# Side-chain substitutions in a nanobody modelled against a RelE/StbE toxin

The starting design was a 114-residue nanobody (VHH) that found no reliable modelled position on its target, a RelE/StbE family addiction module toxin from a Hyphomonadaceae bacterium.

Target sequence: MKILWLESAYLDLIGQIDFIATQNPNAAIGQLEVIENAVDNLSHFPEIGRPRRVASTRELIIQSSPLIVVYRYKPRKKVVQIIRVLHGKQNYPK

Starting nanobody: QVQLVESGGGLVQAGGSLRLSCAASGSISSLAIWGWYRQAPGKQRELVAAIFSKGRTVYADSVKGRFTLSRDNAKNTVYLQMNSLKPEDTAVYYCNVLNRGLYWGQGTQVTVSS

Structure prediction before any mutation:
């Protein structure tokens, strides 16, 4: 299964990791590793995320992270598109 | 696509120095995050050092003060200067980069003899 990062998700991740690093650089690396492992798991189990109502998107809630991965699974193309990486306690458009 | 090639490993006596390089092929964003990891036989891969998009660095406690990570964006390359090497630094060293995906190199062996 191919993982494709949309530019929005890539920039989200960079911003979230950089913000954490200003406060705790070791924690920032830990979160990057957690996100890497979670996204890798989606390449094997693309439907484990919680479905959203519209646009065939899912939310991957990661127990050890405040970050939420929003993705779309396209089974006919064998692709998982990572759309956003959001902080679970931030106000964001839904 | 990004491919990473590590180089600069080898055999060195304790107290010596090595400089590892990791060069990327393909398009690398200036916002990319780079890391060095190592894995000794029978052990889990562990973080050695990372450099974030704005140039902040982080080091494993076991290498602080001895290892220095630097980045040359013009050459799409990061360097790990390893000074005061110890036998416990012996491992295969891997680089990675987060650049619209996470990419790993094949690794370079570092062996520190007593």
């Amino acid at each position: 299964m191919k993982i494709l990062w949309l530019e929005s998700a890539y920039l989200d991740l960079i911003g979230q990791i950089d913000f954490i690093a200003t406060q705790n650089p070791n924690a920032a690396i830990g979160q990057l590793e957690v996100i890497e492992n979670a996204v890798d798991n989606l390449s094997h189990f693309p439907e484990i995320g919680r479905p959203r109502r519209v646009a065939s998107t899912r939310e991957l809630i990661i127990q050890s992270s405040p970050l939420i991965v929003v993705y779309r699974y396209k089974p006919r193309k064998k692709v998982v598109q990572i759309i956003r990486v959001l902080h679970g306690k931030q106000n964001y458009p839904k | 696509q990004v491919q990473l090639v590590e180089s600069g490993g080898g055999l060195v006596q304790a107290g010596g120095s090595l400089r590892l390089s990791c060069a990327a092929s393909g398009s690398i964003s200036s916002l990319a995050i780079w890391g060095w990891y190592r894995q000794a036989p029978g052990k889990q891969r562990e973080l050695v050092a990372a450099i974030f998009s704005k140039g902040r660095t982080v080091y494993a406690d076991s290498v602080k003060g001895r290892f220095t990570l630097s980045r040359d964006n013009a050459k799409n390359t990061v360097y790990l200067q390893m000074n005061s090497l110890k036998p416990e630094d012996t491992a295969v060293y891997y680089c990675n980069v987060l650049n619209r995906g996470l990419y790993w190199g094949q690794g370079t062996q570092v062996t520190v003899s007593s």

All structures and effects described here were inferred from computed models, and none was measured. Each candidate carried substitutions in the binder and was compared with the template, the best design up to that point. Nanobody residues are numbered sequentially along the chain.

## F52E

The first candidate replaced Phe52 in CDR2, which had no assignable contacts, with glutamate. The substitution was computed to be unfavorable. The binder still lacked a dependable pose, so no contact could explain the result.

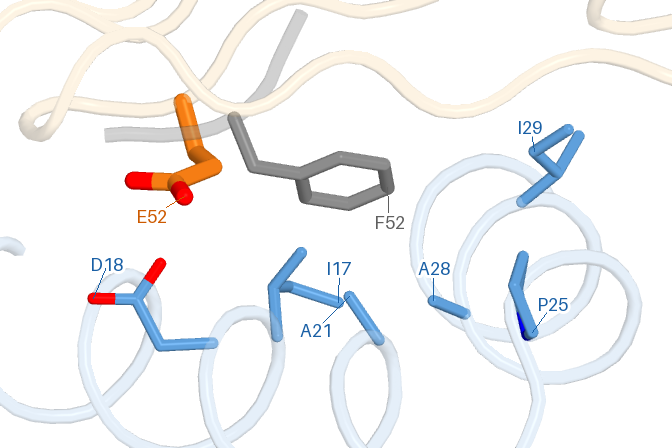
F52E near target Ile17, Ala21, Pro25 and Ile29, with the old side chain in gray, the new one in orange and target residues in blue. The close-ups each come from a single predicted structure, whose polar contacts are dashed; only those that persist from model to model count as bonds in the text.

## Y59D and N99S

Tyr59 in CDR2 and Asn99 in CDR3 likewise had no defined partners. With both replaced, predicted binding was stronger, and this candidate became the template. Asp59 made no consistent contact and Ser99 only grazed target Tyr10, leaving the source of the gain unclear.

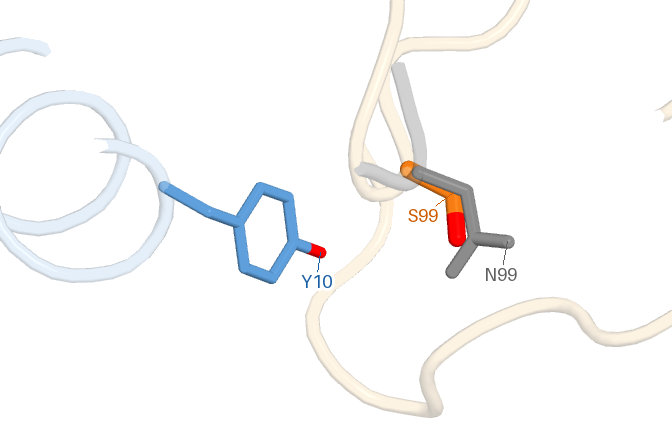
N99S beside target Tyr10.

## K54R and L102R

Lys54 in CDR2 only brushed target Asp18, while Leu102 in CDR3 lay against target Glu36. Changing both to arginine increased predicted affinity greatly, and the pair was carried forward. Each arginine rested against its acidic neighbor and formed a salt bridge with it. These charge pairs probably outweighed the hydrophobic contacts lost elsewhere, although their separate contributions could not be resolved.

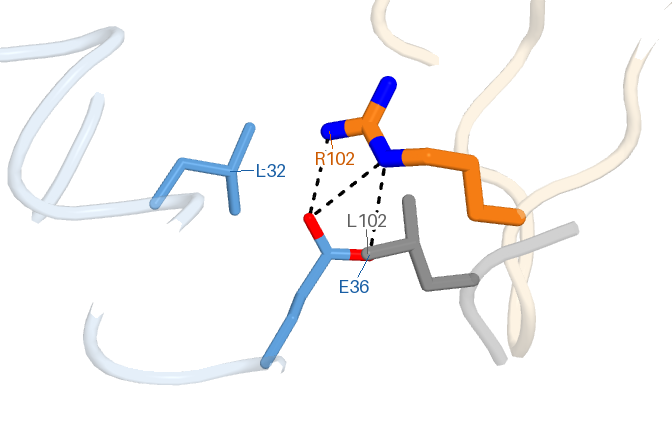
L102R with target Leu32 and Glu36.

## R100K

Arg100 in CDR3 formed a salt bridge with target Glu7 and leaned on target Tyr10. Lysine in its place left predicted binding essentially unchanged, and the template was retained. Lys100 touched only Glu7, without the bridge. Either that charge pair mattered little, or new contacts from binder Ile33 and Arg56 compensated.

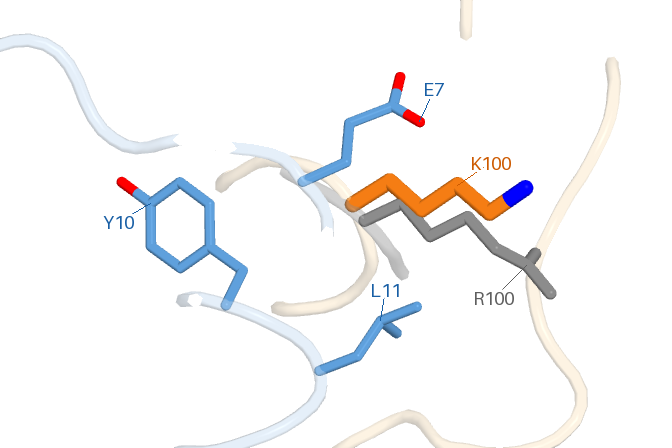
R100K with target Glu7, Tyr10 and Leu11, the old binder superposed on the new pose.

## S53K

Ser53 in CDR2 hydrogen-bonded to target Asp18 through both backbone and side chain. The calculation disfavored lysine here. Lys53 kept the backbone bond and lay against Asp18, but lost the side-chain bond and made no salt bridge. A short hydroxyl seemed to suit this spot better than a long, positively charged side chain.

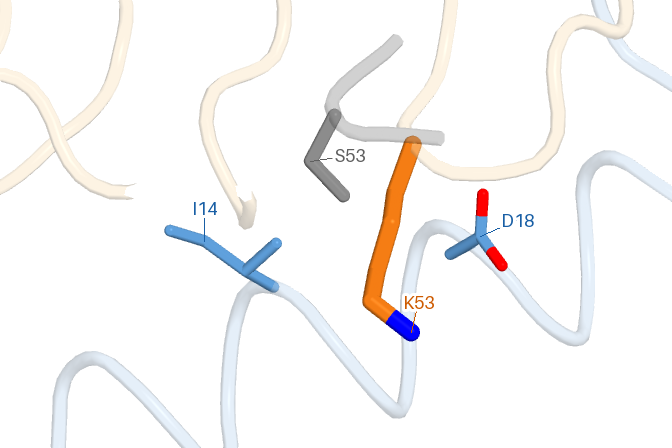
S53K with target Ile14 and Asp18.

## R100Y

This candidate exchanged Arg100, the partner of target Glu7 and Tyr10, for tyrosine. By the model it was more likely to bind, and it became the template. Tyr100 pressed against both residues without a salt bridge, suggesting that a broad aromatic face was worth more here than positive charge.

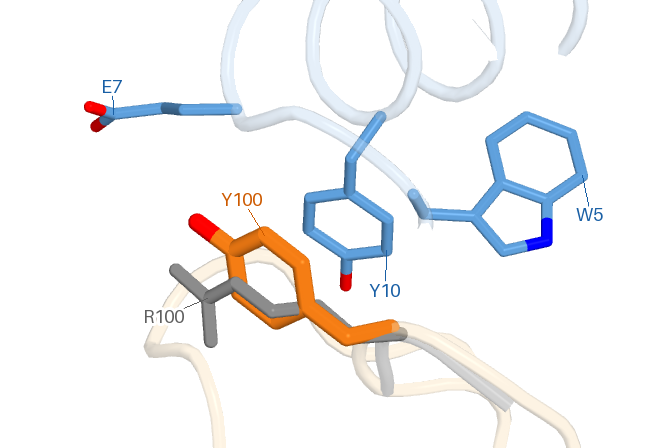
R100Y with target Trp5, Glu7 and Tyr10.

## F52L and R102L

Binder Phe52 now covered target Ile17, Ala21, Pro25, Ala28 and Ile29, and binder Arg102 bridged to target Glu36. Replacing both with leucine made predicted binding much weaker. Leu52 only skimmed target Ile17, Asp18 and Ala21, while Leu102 touched Glu36 with no charge to offer. Poorer filling of the hydrophobic patch, the missing salt bridge, or both could have been responsible.

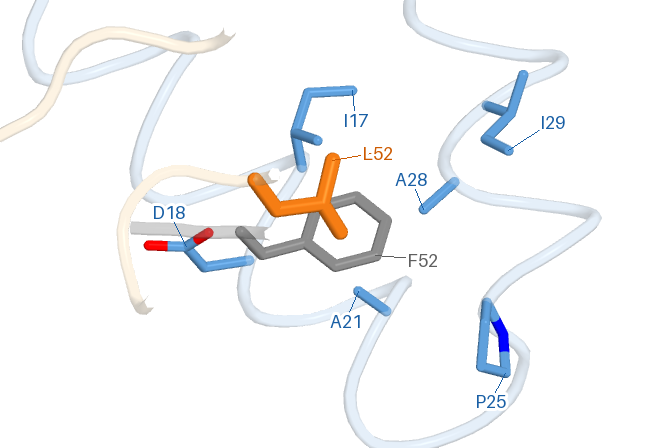
F52L with target Ile17, Asp18, Ala21, Pro25, Ala28 and Ile29.

## V58L and R102N

Val58 in CDR2 sat against target Pro25, Asn26 and Ile29, and Arg102 paired with target Glu36. The double substitution was computed to be unfavorable. The nanobody adopted a different pose, with Leu58 at target Trp5, Glu7 and Tyr10, and Asn102 hydrogen-bonded to target Asp18. The pair apparently undermined the earlier arrangement, but neither change could be singled out.

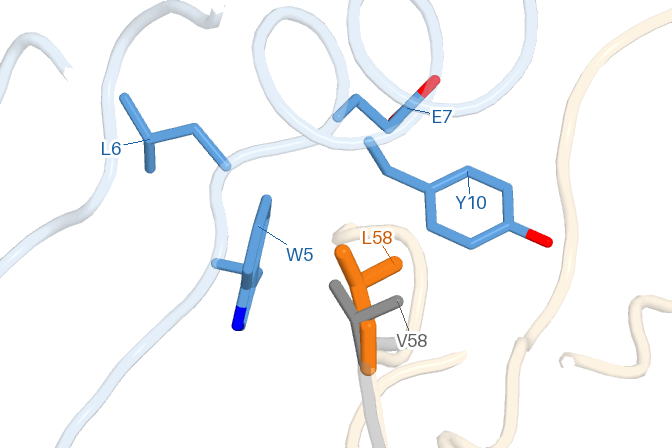
V58L with target Trp5, Leu6, Glu7 and Tyr10, the old binder superposed on the new pose.

## S53F and S99G

Binder Ser53 hydrogen-bonded to target Asp18, whereas binder Ser99 scarcely reached target Tyr10. When they became phenylalanine and glycine, predicted affinity decreased sharply. The pose shifted, Phe53 met target Ile14 with no bonds to Asp18, and Gly99 remained marginal. Losing the polar anchor was a plausible cause, though glycine may also have loosened CDR3.

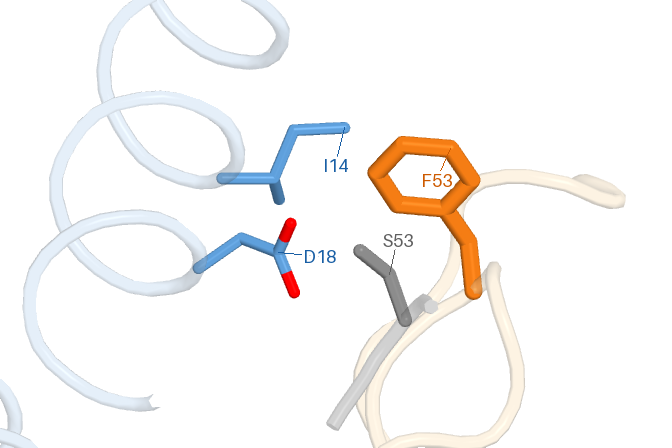
S53F with target Ile14 and Asp18.

## S29Y and R54H

Ser29 in CDR1 touched and hydrogen-bonded to target Tyr10, and binder Arg54 formed its salt bridge with target Asp18. The candidate with tyrosine and histidine at these positions was less likely to bind, by the model. Tyr29 contacted target Tyr10 and Leu11 without the hydrogen bond, and His54 bonded to the Asp18 backbone in place of the bridge. Either polar loss might have explained the decline.

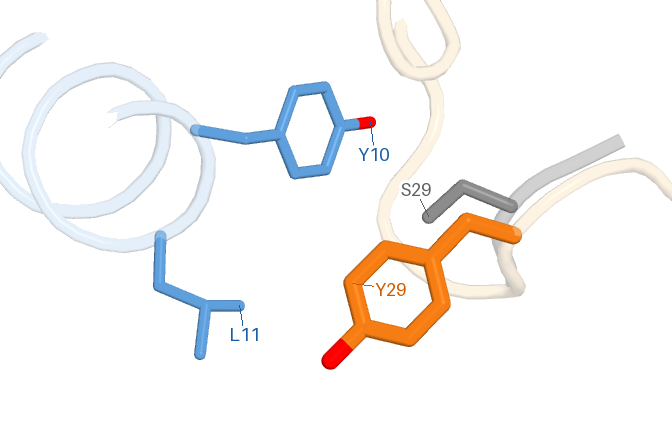
S29Y with target Tyr10 and Leu11.

## R56T

Arg56 in CDR2 lay across target Ala21 and Thr22. Shortening it to threonine was computed to be neutral, so the template stood. Thr56 retained only the Ala21 contact, implying that arginine's reach and charge added little here.

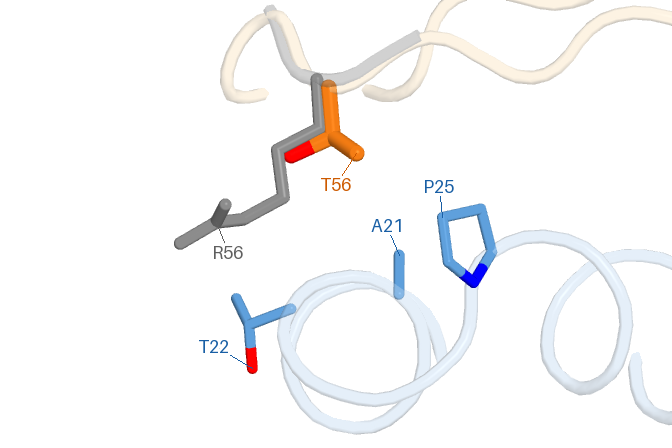
R56T with target Ala21, Thr22 and Pro25.

## R54Y

Binder Arg54, bridged to target Asp18, was changed alone to tyrosine. Predicted binding was weaker. Tyr54 still rested on Asp18 but could not pair with its charge, and new hydrogen bonds from binder Arg56 to the target backbone did not make up the difference. As with histidine, a ring seemed a poor replacement for arginine beside this carboxylate.

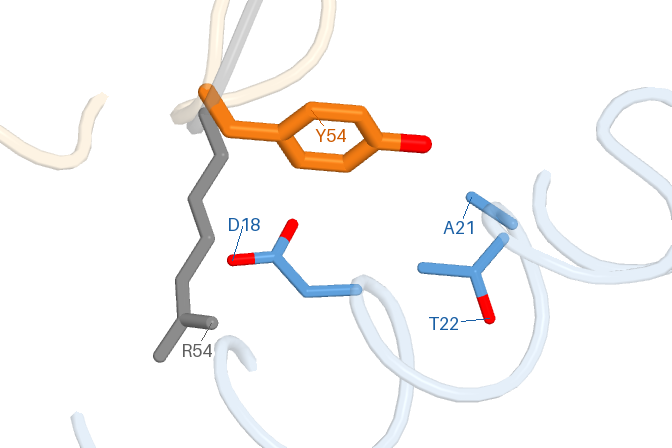
R54Y with target Asp18, Ala21 and Thr22.

## S99Q and Y100H

In CDR3, Ser99 made glancing contact with target Tyr10, and Tyr100 lay against target Glu7 and Tyr10. This pair of substitutions was disfavored by the calculation. Gln99 stayed peripheral, and His100 kept both contacts while adding a hydrogen bond to Glu7. However, binder Ser29 and Leu98 lost their hydrogen bonds to Tyr10, so one or both changes may have disturbed the fit around that residue.

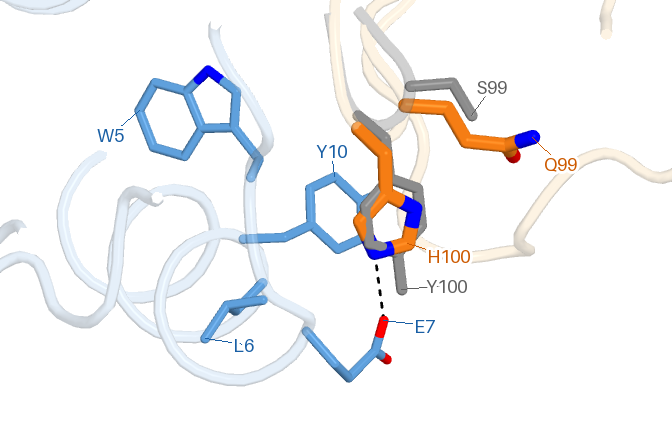
Y100H and S99Q with target Trp5, Leu6, Glu7 and Tyr10.

## L98F

Leu98 in CDR3 touched target Leu32 and made a backbone hydrogen bond to target Tyr10. With phenylalanine, predicted affinity increased, giving a new template. Phe98 preserved that bond and reached target Trp5, Tyr10, Leu13, Ile14, Leu32 and Glu36, while binder Tyr100 gained contact with Trp5. The larger ring probably filled a mostly hydrophobic hollow that leucine had left partly empty.

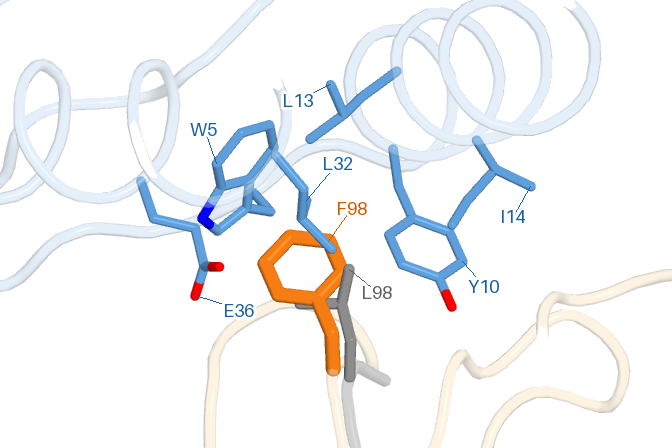
L98F with target Trp5, Tyr10, Leu13, Ile14, Leu32 and Glu36.

## V58N

Binder Val58, adjoining target Pro25, Asn26 and Ile29, became asparagine. Predicted affinity was about the same, and valine was kept. Asn58 lost Ile29 but hydrogen-bonded to Asn26, apparently an even trade of nonpolar for polar contact.

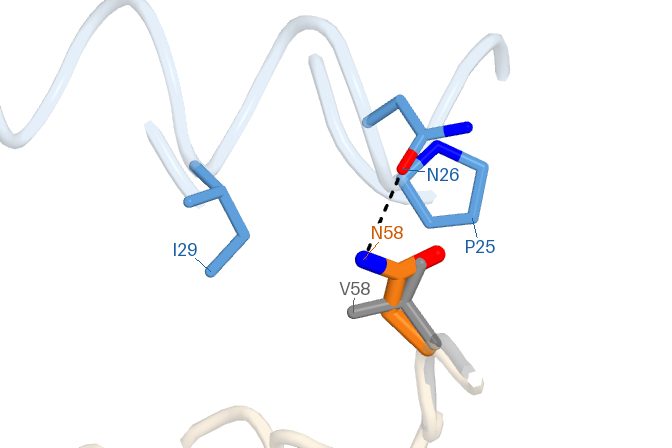
V58N with target Pro25, Asn26 and Ile29.

## Y100V

Binder Tyr100, which spanned target Trp5, Glu7 and Tyr10, was replaced with valine. The substitution was computed to be strongly unfavorable. Val100 reached only Tyr10, and its short, branched side chain was probably too small to cover this surface.

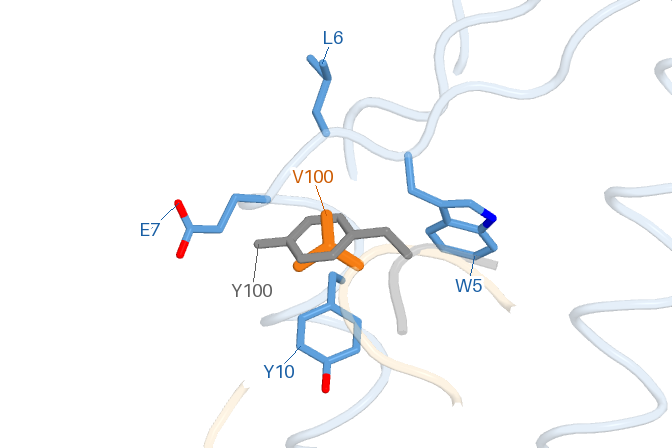
Y100V with target Trp5, Leu6, Glu7 and Tyr10.

## The resulting design

The best design overall was the L98F candidate, which also carried K54R, Y59D, N99S, R100Y and L102R. Its interface was modelled with confidence, and its predicted binding was far stronger than that of the starting nanobody.

Final nanobody: QVQLVESGGGLVQAGGSLRLSCAASGSISSLAIWGWYRQAPGKQRELVAAIFSRGRTVDADSVKGRFTLSRDNAKNTVYLQMNSLKPEDTAVYYCNVFSYGRYWGQGTQVTVSS

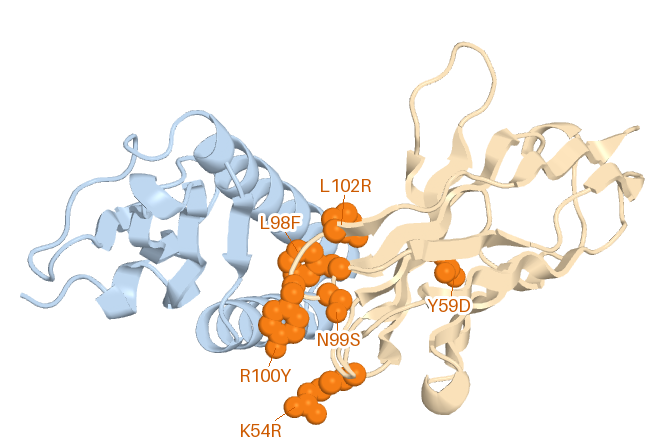
The final complex, with the target in pale blue, the binder in pale orange and side chains that differ from the start as orange spheres.

## What the predictions favored

The predictions favored aromatic side chains over the target's largely helical, hydrophobic face. Binder Phe98 filled the region around target Leu13, Ile14 and Leu32, and binder Tyr100 covered target Trp5, Glu7 and Tyr10. Binder Phe52 occupied the patch from target Ile17 to Ile29, although its importance was less cleanly established. In the framework, Leu47 adjoined target Ile29 and Tyr37 hydrogen-bonded to target Glu33, but neither was varied.

The target's acidic residues were best served by particular partners. Asp18 favored a small hydrogen-bonding serine at binder position 53 and arginine at 54, though the final model showed that arginine in contact without a salt bridge. Glu36 paired with binder Arg102, whose contribution was never isolated. Glu7 did not appear to need a positive partner, and binder positions 56 and 58 tolerated threonine and asparagine, respectively.

The calculations argued against a small side chain at binder position 100, a bulky one at 53 and a neutral ring at 54. More tentatively, they discouraged giving up phenylalanine at 52 or the positive charge at 102.